The target is the YolD-like protein from the Terrabacteria group.

Target sequence: MNATLDRGMVKWAPYQSLVEQATSLAFMRRQKAKVAKPQLSNEAAEEINEILVDYCDEEVTAKYWRDGFFYEATGLISRIDTVFRYLVIGETKIELRSLVALTRD

Starting binder sequence: SEKAEARKMLKKITPLLYRRLKRKKKEGKLKGMSDAKIERIVADIAAFKELLIEDYPGLAEKALARLQ

In silico complex, binder last:
């Protein structure tokens, strides 16, 4: 809070205060929109299994969960790192625990 | 014991995946990928399937059937 807003100087919130209020509202909206991490469905697990059996250097689309939201990445599977448990699709690094679905075109 | 049976099947699956990728390479489908890279990809896919089979052990039998 900038100086001068106590003790009888009364106008309206300073710039910084208005920006902080907008940021807090955006943060609260984001928190309310979060979705819990879903479990991988049987159907999604079957599809992942088939893609891995028939992998042929093909483009795939991964849906993954991160911090309450779902994201997608499309590309070739360029790396699977079993020590740190992630895969890379195109240039997107996806933790294996966060993977929700894998599909092919 | 269902998990134990699935892990046995995964050990059978790994060499079959390797043979399948080698065949795709002969068919020109893998862009001249080296044999060493194919081995790396097979190992990585097998590790990923091991994680998947832990929660879905029935998928090992389906994968094996598809590879045979």

All structures and effects described here are computed predictions, judged at the binding interface, and none has been measured.

In the first round, p.Leu30Phe is predicted to be tolerated, with no clear change. Binder Leu30 lies in a loop against target Cys56, and the larger ring also reaches target Tyr55 and Asp57. Binder Leu17 meanwhile loses target Val53, which may offset the gain. The starting design remains the template, the best design so far.

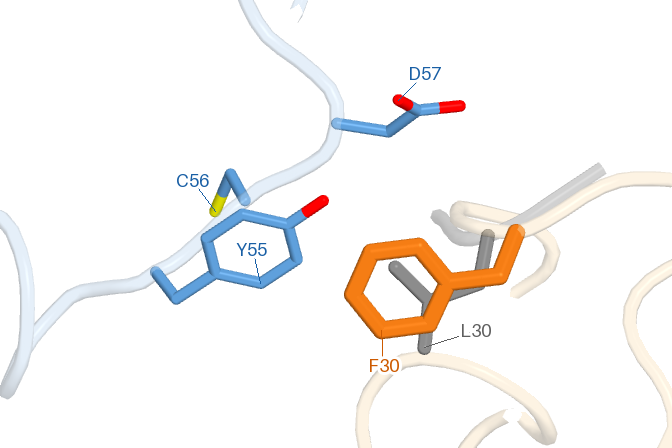
p.Leu30Phe beside target Tyr55, Cys56 and Asp57, with the old side chain gray, the new one orange and target residues blue. Each close-up shows one of several predicted models, with close polar atoms joined by dashes; some don't hold up in repeat predictions, and the text doesn't count them.

The substitution p.Lys49Gly is predicted to be severely damaging. From the binder's second helix, Lys49 hydrogen-bonds to target Asn49 and rests against target Leu52 and Val53. The variant cannot be placed reliably, perhaps because glycine removes that packing and weakens the helix.

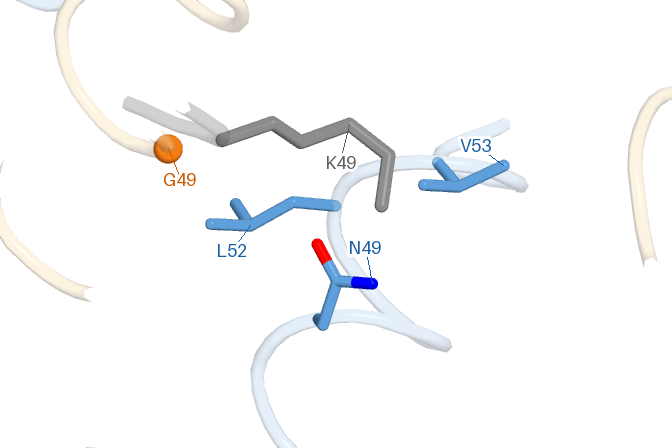
p.Lys49Gly with target Asn49, Leu52 and Val53.

Together, p.Ile45Asn, p.Tyr56Phe and p.Leu67Met are predicted to be highly damaging. In the template, Ile45 covers target Leu52, Tyr56 hydrogen-bonds to the backbone of target Leu40, and Leu67 meets target Val53. No dependable complex emerges. A polar asparagine against leucine is a plausible cost, but the substitutions cannot be separated.

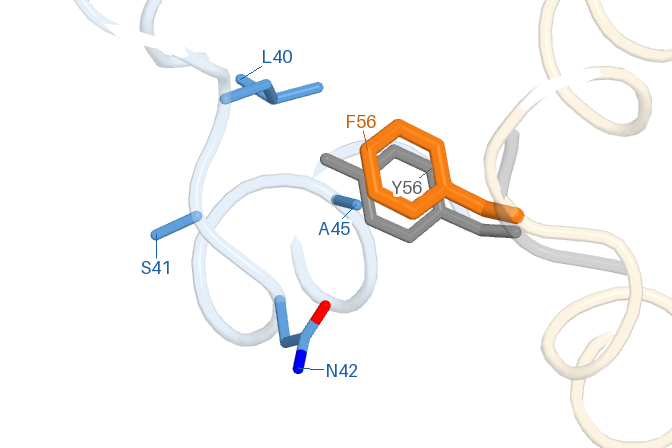
p.Tyr56Phe, laid onto the template's pose, with target Leu40, Ser41, Asn42 and Ala45.

The next round, p.Leu59Val, is predicted to be damaging. Leu59, in the binder's third helix, lies against target Ala45, Glu46 and Asn49, and its backbone hydrogen-bonds to that asparagine. Valine leaves the binding mode uncertain and may be too short to span this patch.

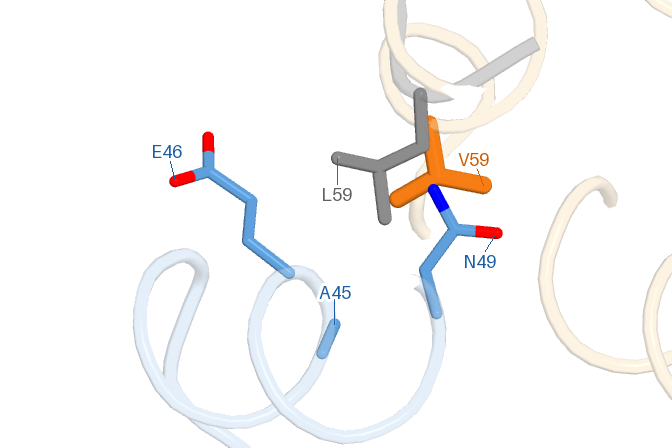
p.Leu59Val with target Ala45, Glu46 and Asn49.

For p.Leu59Ile, the predicted effect is also damaging, again without a reliable placement. Isoleucine matches leucine in size but branches nearer the backbone, suggesting that shape matters here as well as hydrophobicity.

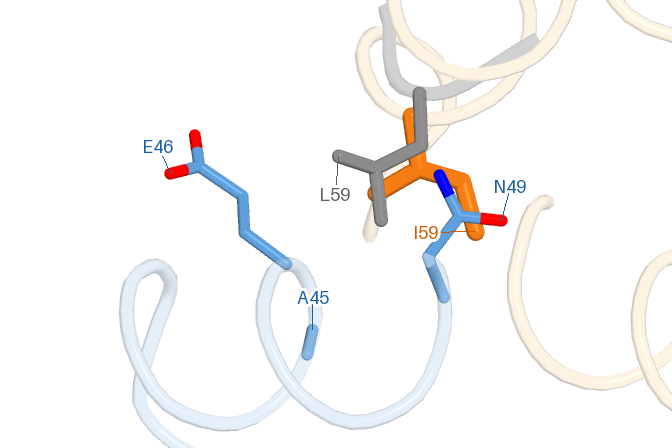
p.Leu59Ile with target Ala45, Glu46 and Asn49.

In a binder loop, p.Tyr56Met is predicted to be strongly damaging. Besides its hydrogen bond, the tyrosine presses against target Leu40, Asn42 and Ala45. The variant has no well-defined position on the target, so a flexible chain seems a poor replacement for a flat ring.

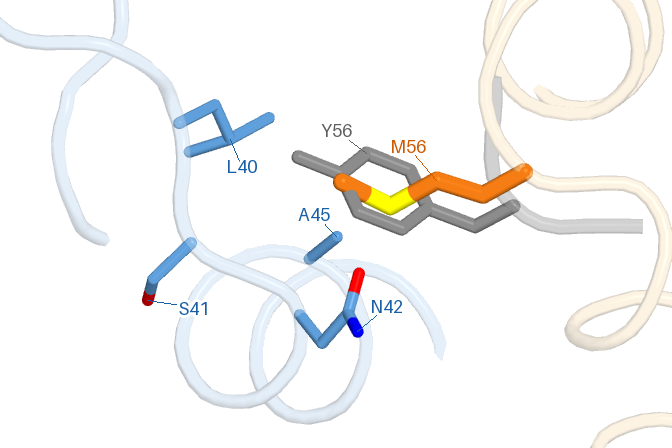
p.Tyr56Met with target Leu40, Ser41, Asn42 and Ala45.

With p.Ala63His, the substitution is predicted to be severely damaging. Ala63, in the binder's third helix, only grazes target Asn49 and Val53. No trustworthy complex is obtained with histidine, possibly because the space admits only a small side chain.

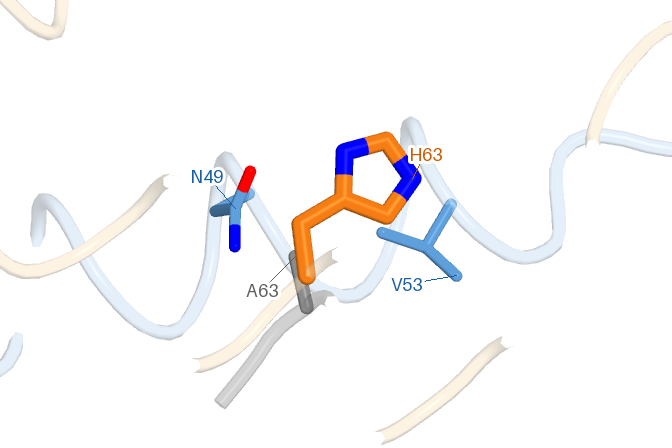
p.Ala63His with target Asn49 and Val53.

The substitution p.Lys37Arg is predicted to be highly advantageous. Lys37, in the binder's second helix, has no lasting contact, whereas arginine forms a salt bridge with target Asp57 and hydrogen-bonds to the backbone of target Ile77 and Ser78. Its broad guanidinium group probably allows it to serve several partners at once. Binder Leu21, Ile41 and Asp44 gain contacts with target Cys56, Ile77 and Arg79, respectively, although binder Lys24 loses its hydrogen bonds to the target backbone. This variant becomes the template.

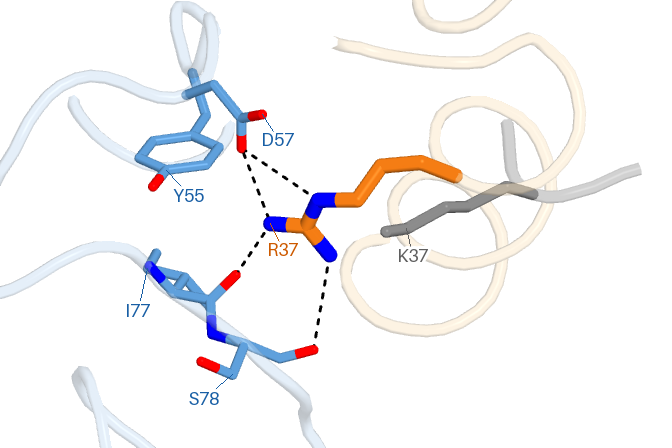
p.Lys37Arg with target Tyr55, Asp57, Ile77 and Ser78.

The combination of p.Arg20Lys, p.Ile45Leu and p.Arg66Lys is predicted to be damaging. Lys20 keeps the salt bridge to target Asp54 but not the arginine's packing or hydrogen bond. Leu45 adds target Tyr55 to its contact with Leu52, while Lys66 leaves target Val53 and Asp54 to pair with Glu50. A looser hold around Asp54 may be responsible, though no substitution is isolated.

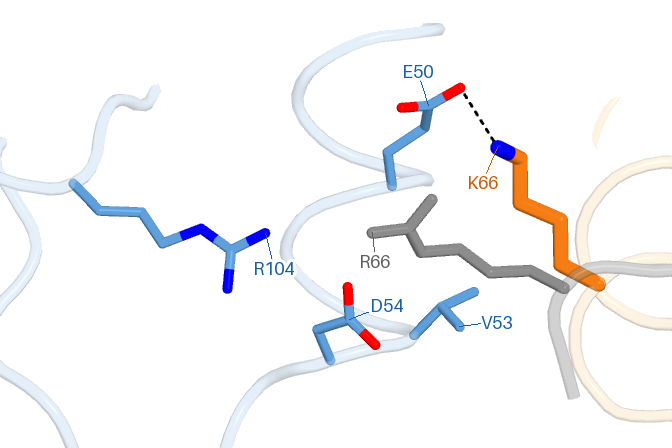
p.Arg66Lys with target Glu50, Val53, Asp54 and Arg104.

Alone, p.Leu59Met is predicted to be very damaging. Methionine retains leucine's contacts with target Ala45, Glu46 and Asn49, so these do not explain the result. Farther away, binder Arg37, Ile41 and Asp44 lose links to target Ser78, Ile77 and Arg79, which may reflect a shift of the whole binder.

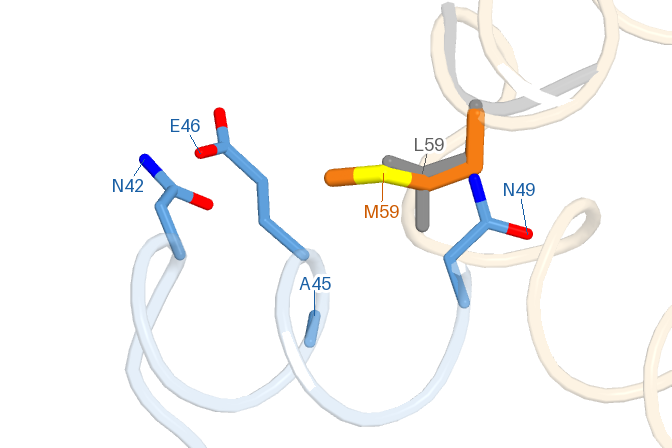
p.Leu59Met with target Asn42, Ala45, Glu46 and Asn49.

On the Arg37 template, p.Leu59Val is predicted to be severely damaging. Valine holds target Asn49 but no longer reaches Ala45 or Glu46, consistent with insufficient length. Binder Ile41 and Asp44 also lose contacts along target Ile77 to Ile80.

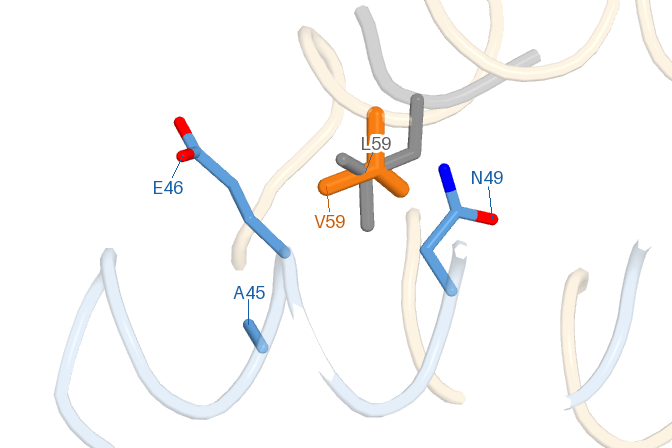
p.Leu59Val with target Ala45, Glu46 and Asn49.

Near the binder's C terminus, p.Leu67Ala is predicted to be strongly damaging. Leucine covers target Val53, which a methyl group probably cannot do, and the resulting arrangement is too uncertain to interpret.

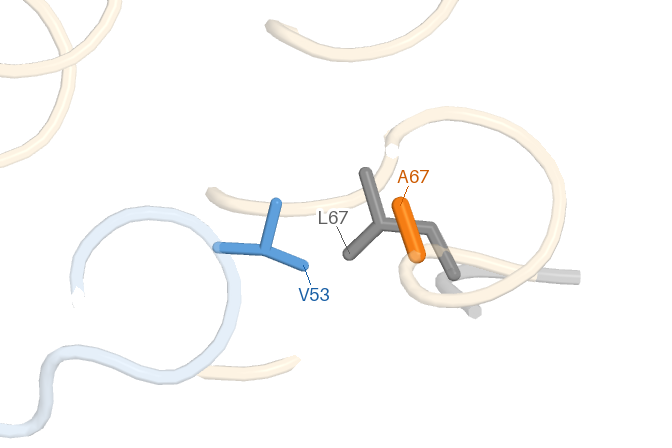
p.Leu67Ala with target Val53.

The round with p.Leu59Asn is predicted to be highly damaging and yields no credible binding mode. A polar amide presumably cannot reproduce leucine's nonpolar fit against target Ala45 and its neighbours.

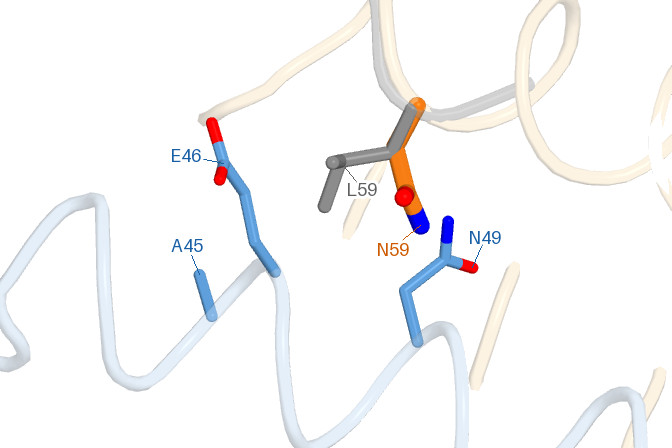
p.Leu59Asn, laid onto the template's pose, with target Ala45, Glu46 and Asn49.

In the binder's second helix, p.Asp44Asn is predicted to be advantageous. The aspartate forms a salt bridge with target Arg79 and contacts Ile80. Asparagine instead hydrogen-bonds to the backbone of target Ile77 and Ser78, taking over from binder Arg37, which keeps its salt bridge to target Asp57. Unlike a carboxylate, the amide can donate hydrogen bonds, which may suit this stretch of backbone. Binder Ala47 now meets target Ile80, and the variant is adopted as the template.

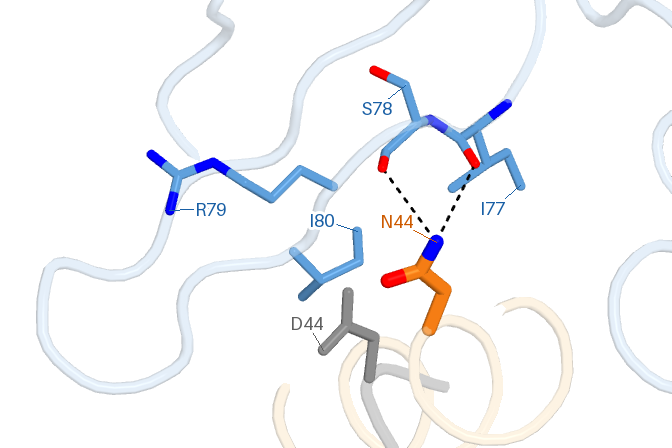
p.Asp44Asn with target Ile77, Ser78, Arg79 and Ile80.

Jointly, p.Arg37Gln, p.Leu59Ile and p.Arg66Lys are predicted to be severely damaging. Neutral Gln37 loses the salt bridge to target Asp57, Ile59 retains only target Asn49, and Lys66 keeps target Glu50 while releasing Val53 and Asp54. Each could contribute, and the isoleucine has already proved unfavorable alone.

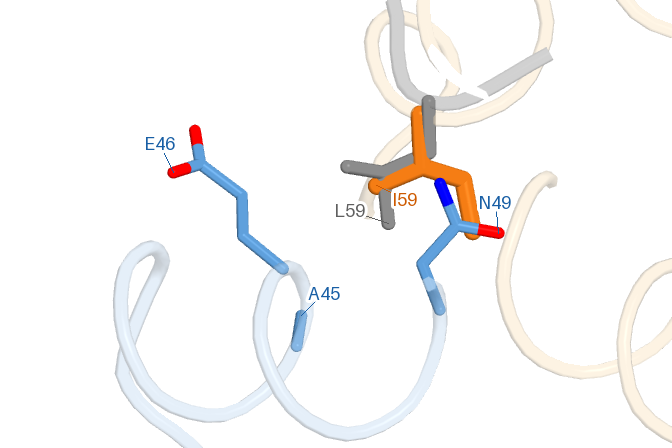
p.Leu59Ile with target Ala45, Glu46 and Asn49.

For p.Leu67Glu, the effect is predicted to be heavily damaging. Glutamate scarcely reaches target Val53, and binder Leu17 loses that residue too. As with alanine, the likely cost is lost hydrophobic cover, here compounded by a charge beside the valine.

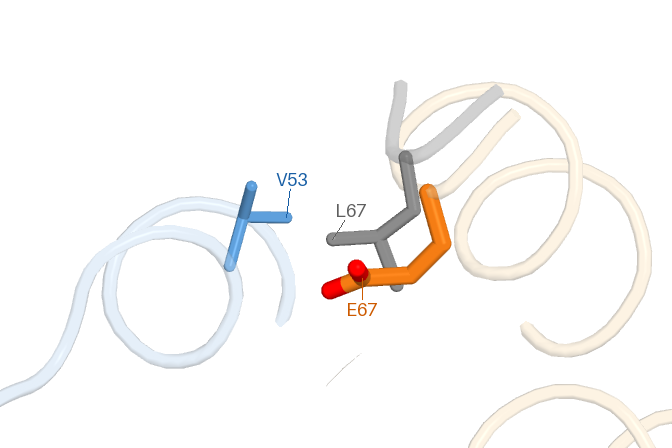
p.Leu67Glu with target Val53.

Introduced together, p.Ala46Thr, p.Lys49Met and p.Tyr56Phe are predicted to be advantageous. Binder position 46 has no persistent target contact before or after. Met49 gives up the hydrogen bond to target Asn49 but lies against both Leu52 and Val53, where the template's lysine packs against Leu52 alone. Phe56 loses the hydrogen bond to target Leu40, yet keeps the ring's packing and adds Ser41. Credit cannot be divided, but both hydrogen bonds appear dispensable, so the earlier losses with Gly49 and Met56 more likely reflect packing. All three substitutions pass into the template.

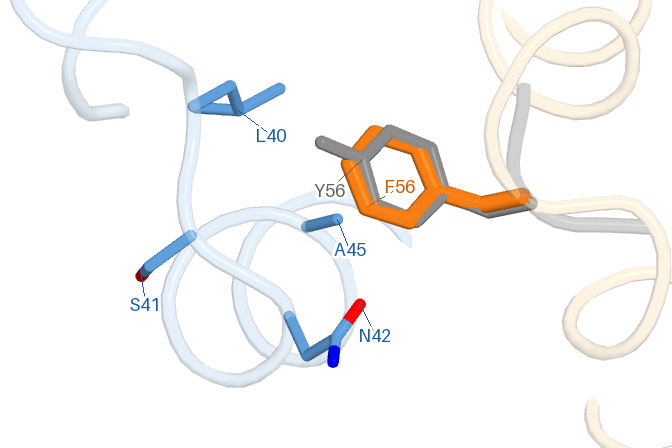
p.Tyr56Phe with target Leu40, Ser41, Asn42 and Ala45.

In the binder's first helix, p.Leu21Met is predicted to be tolerated, leaving the design about level. Either side chain rests on target Cys56, which seems to accept both nonpolar shapes. The template keeps leucine.

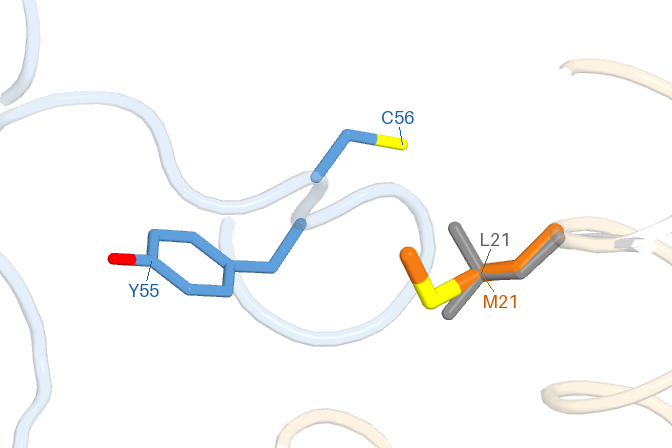
p.Leu21Met with target Tyr55 and Cys56.

The substitution p.Phe48Trp is predicted to be tolerated, without evident benefit. From the binder's second helix, Phe48 occupies a hydrophobic pocket formed by target Ile48, Leu52, Ile77, Ile80, Leu87, Leu99 and Leu102. Tryptophan keeps these contacts and reaches Ile89, while binder Leu51 loses target Ile80. The pocket apparently has room for the larger ring, but the template is unchanged.

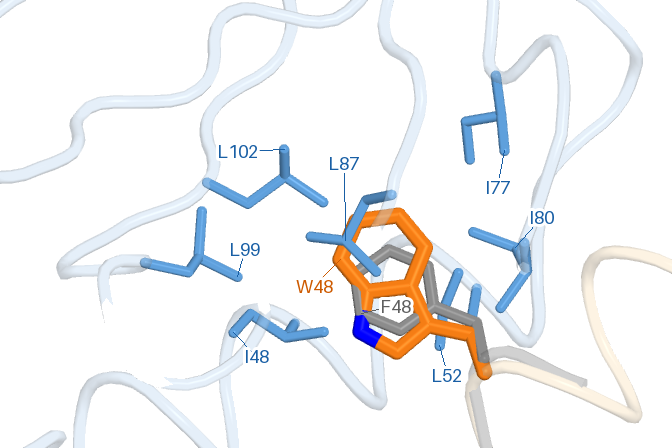
p.Phe48Trp with target Ile48, Leu52, Ile77, Ile80, Leu87, Leu99 and Leu102.

The best design overall carries p.Lys37Arg, p.Asp44Asn, p.Ala46Thr, p.Lys49Met and p.Tyr56Phe. It is predicted to be far better than the start, with a confidently modelled interface.

Final binder sequence: SEKAEARKMLKKITPLLYRRLKRKKKEGKLKGMSDARIERIVANITAFMELLIEDFPGLAEKALARLQ

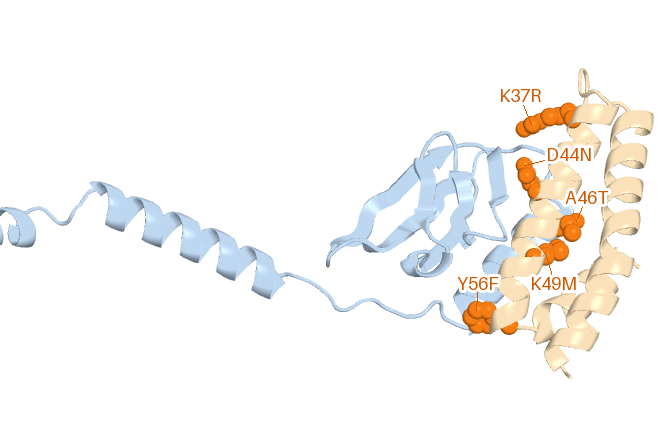
The whole final complex, with the target pale blue, the binder pale orange and side chains that differ from the start as orange spheres.

Against this target, the predictions favor a hydrophobic core with well-placed polar contacts at its edge. Binder position 48 suits an aromatic ring, phenylalanine or tryptophan, in the pocket around target Ile48 and Leu87. Target Leu52 and Val53 are best covered by substantial nonpolar side chains, as with binder Ile45, Met49 and Leu67. Binder position 56 favors a ring, with no apparent need for a hydroxyl, and position 59 favors leucine over every alternative tried. At the edge, the models prefer binder Arg37 opposite target Asp57 and Asn44 against the backbone of target Ile77 and Ser78, while binder positions 21 and 30 allow some nonpolar variation beside target Cys56. They disfavor glycine at binder position 49, methionine at 56, a bulky histidine at 63, and a small or acidic residue at 67. Replacing binder Arg20 or Arg66 with lysine also looks unfavorable, although that evidence comes only from combined substitutions.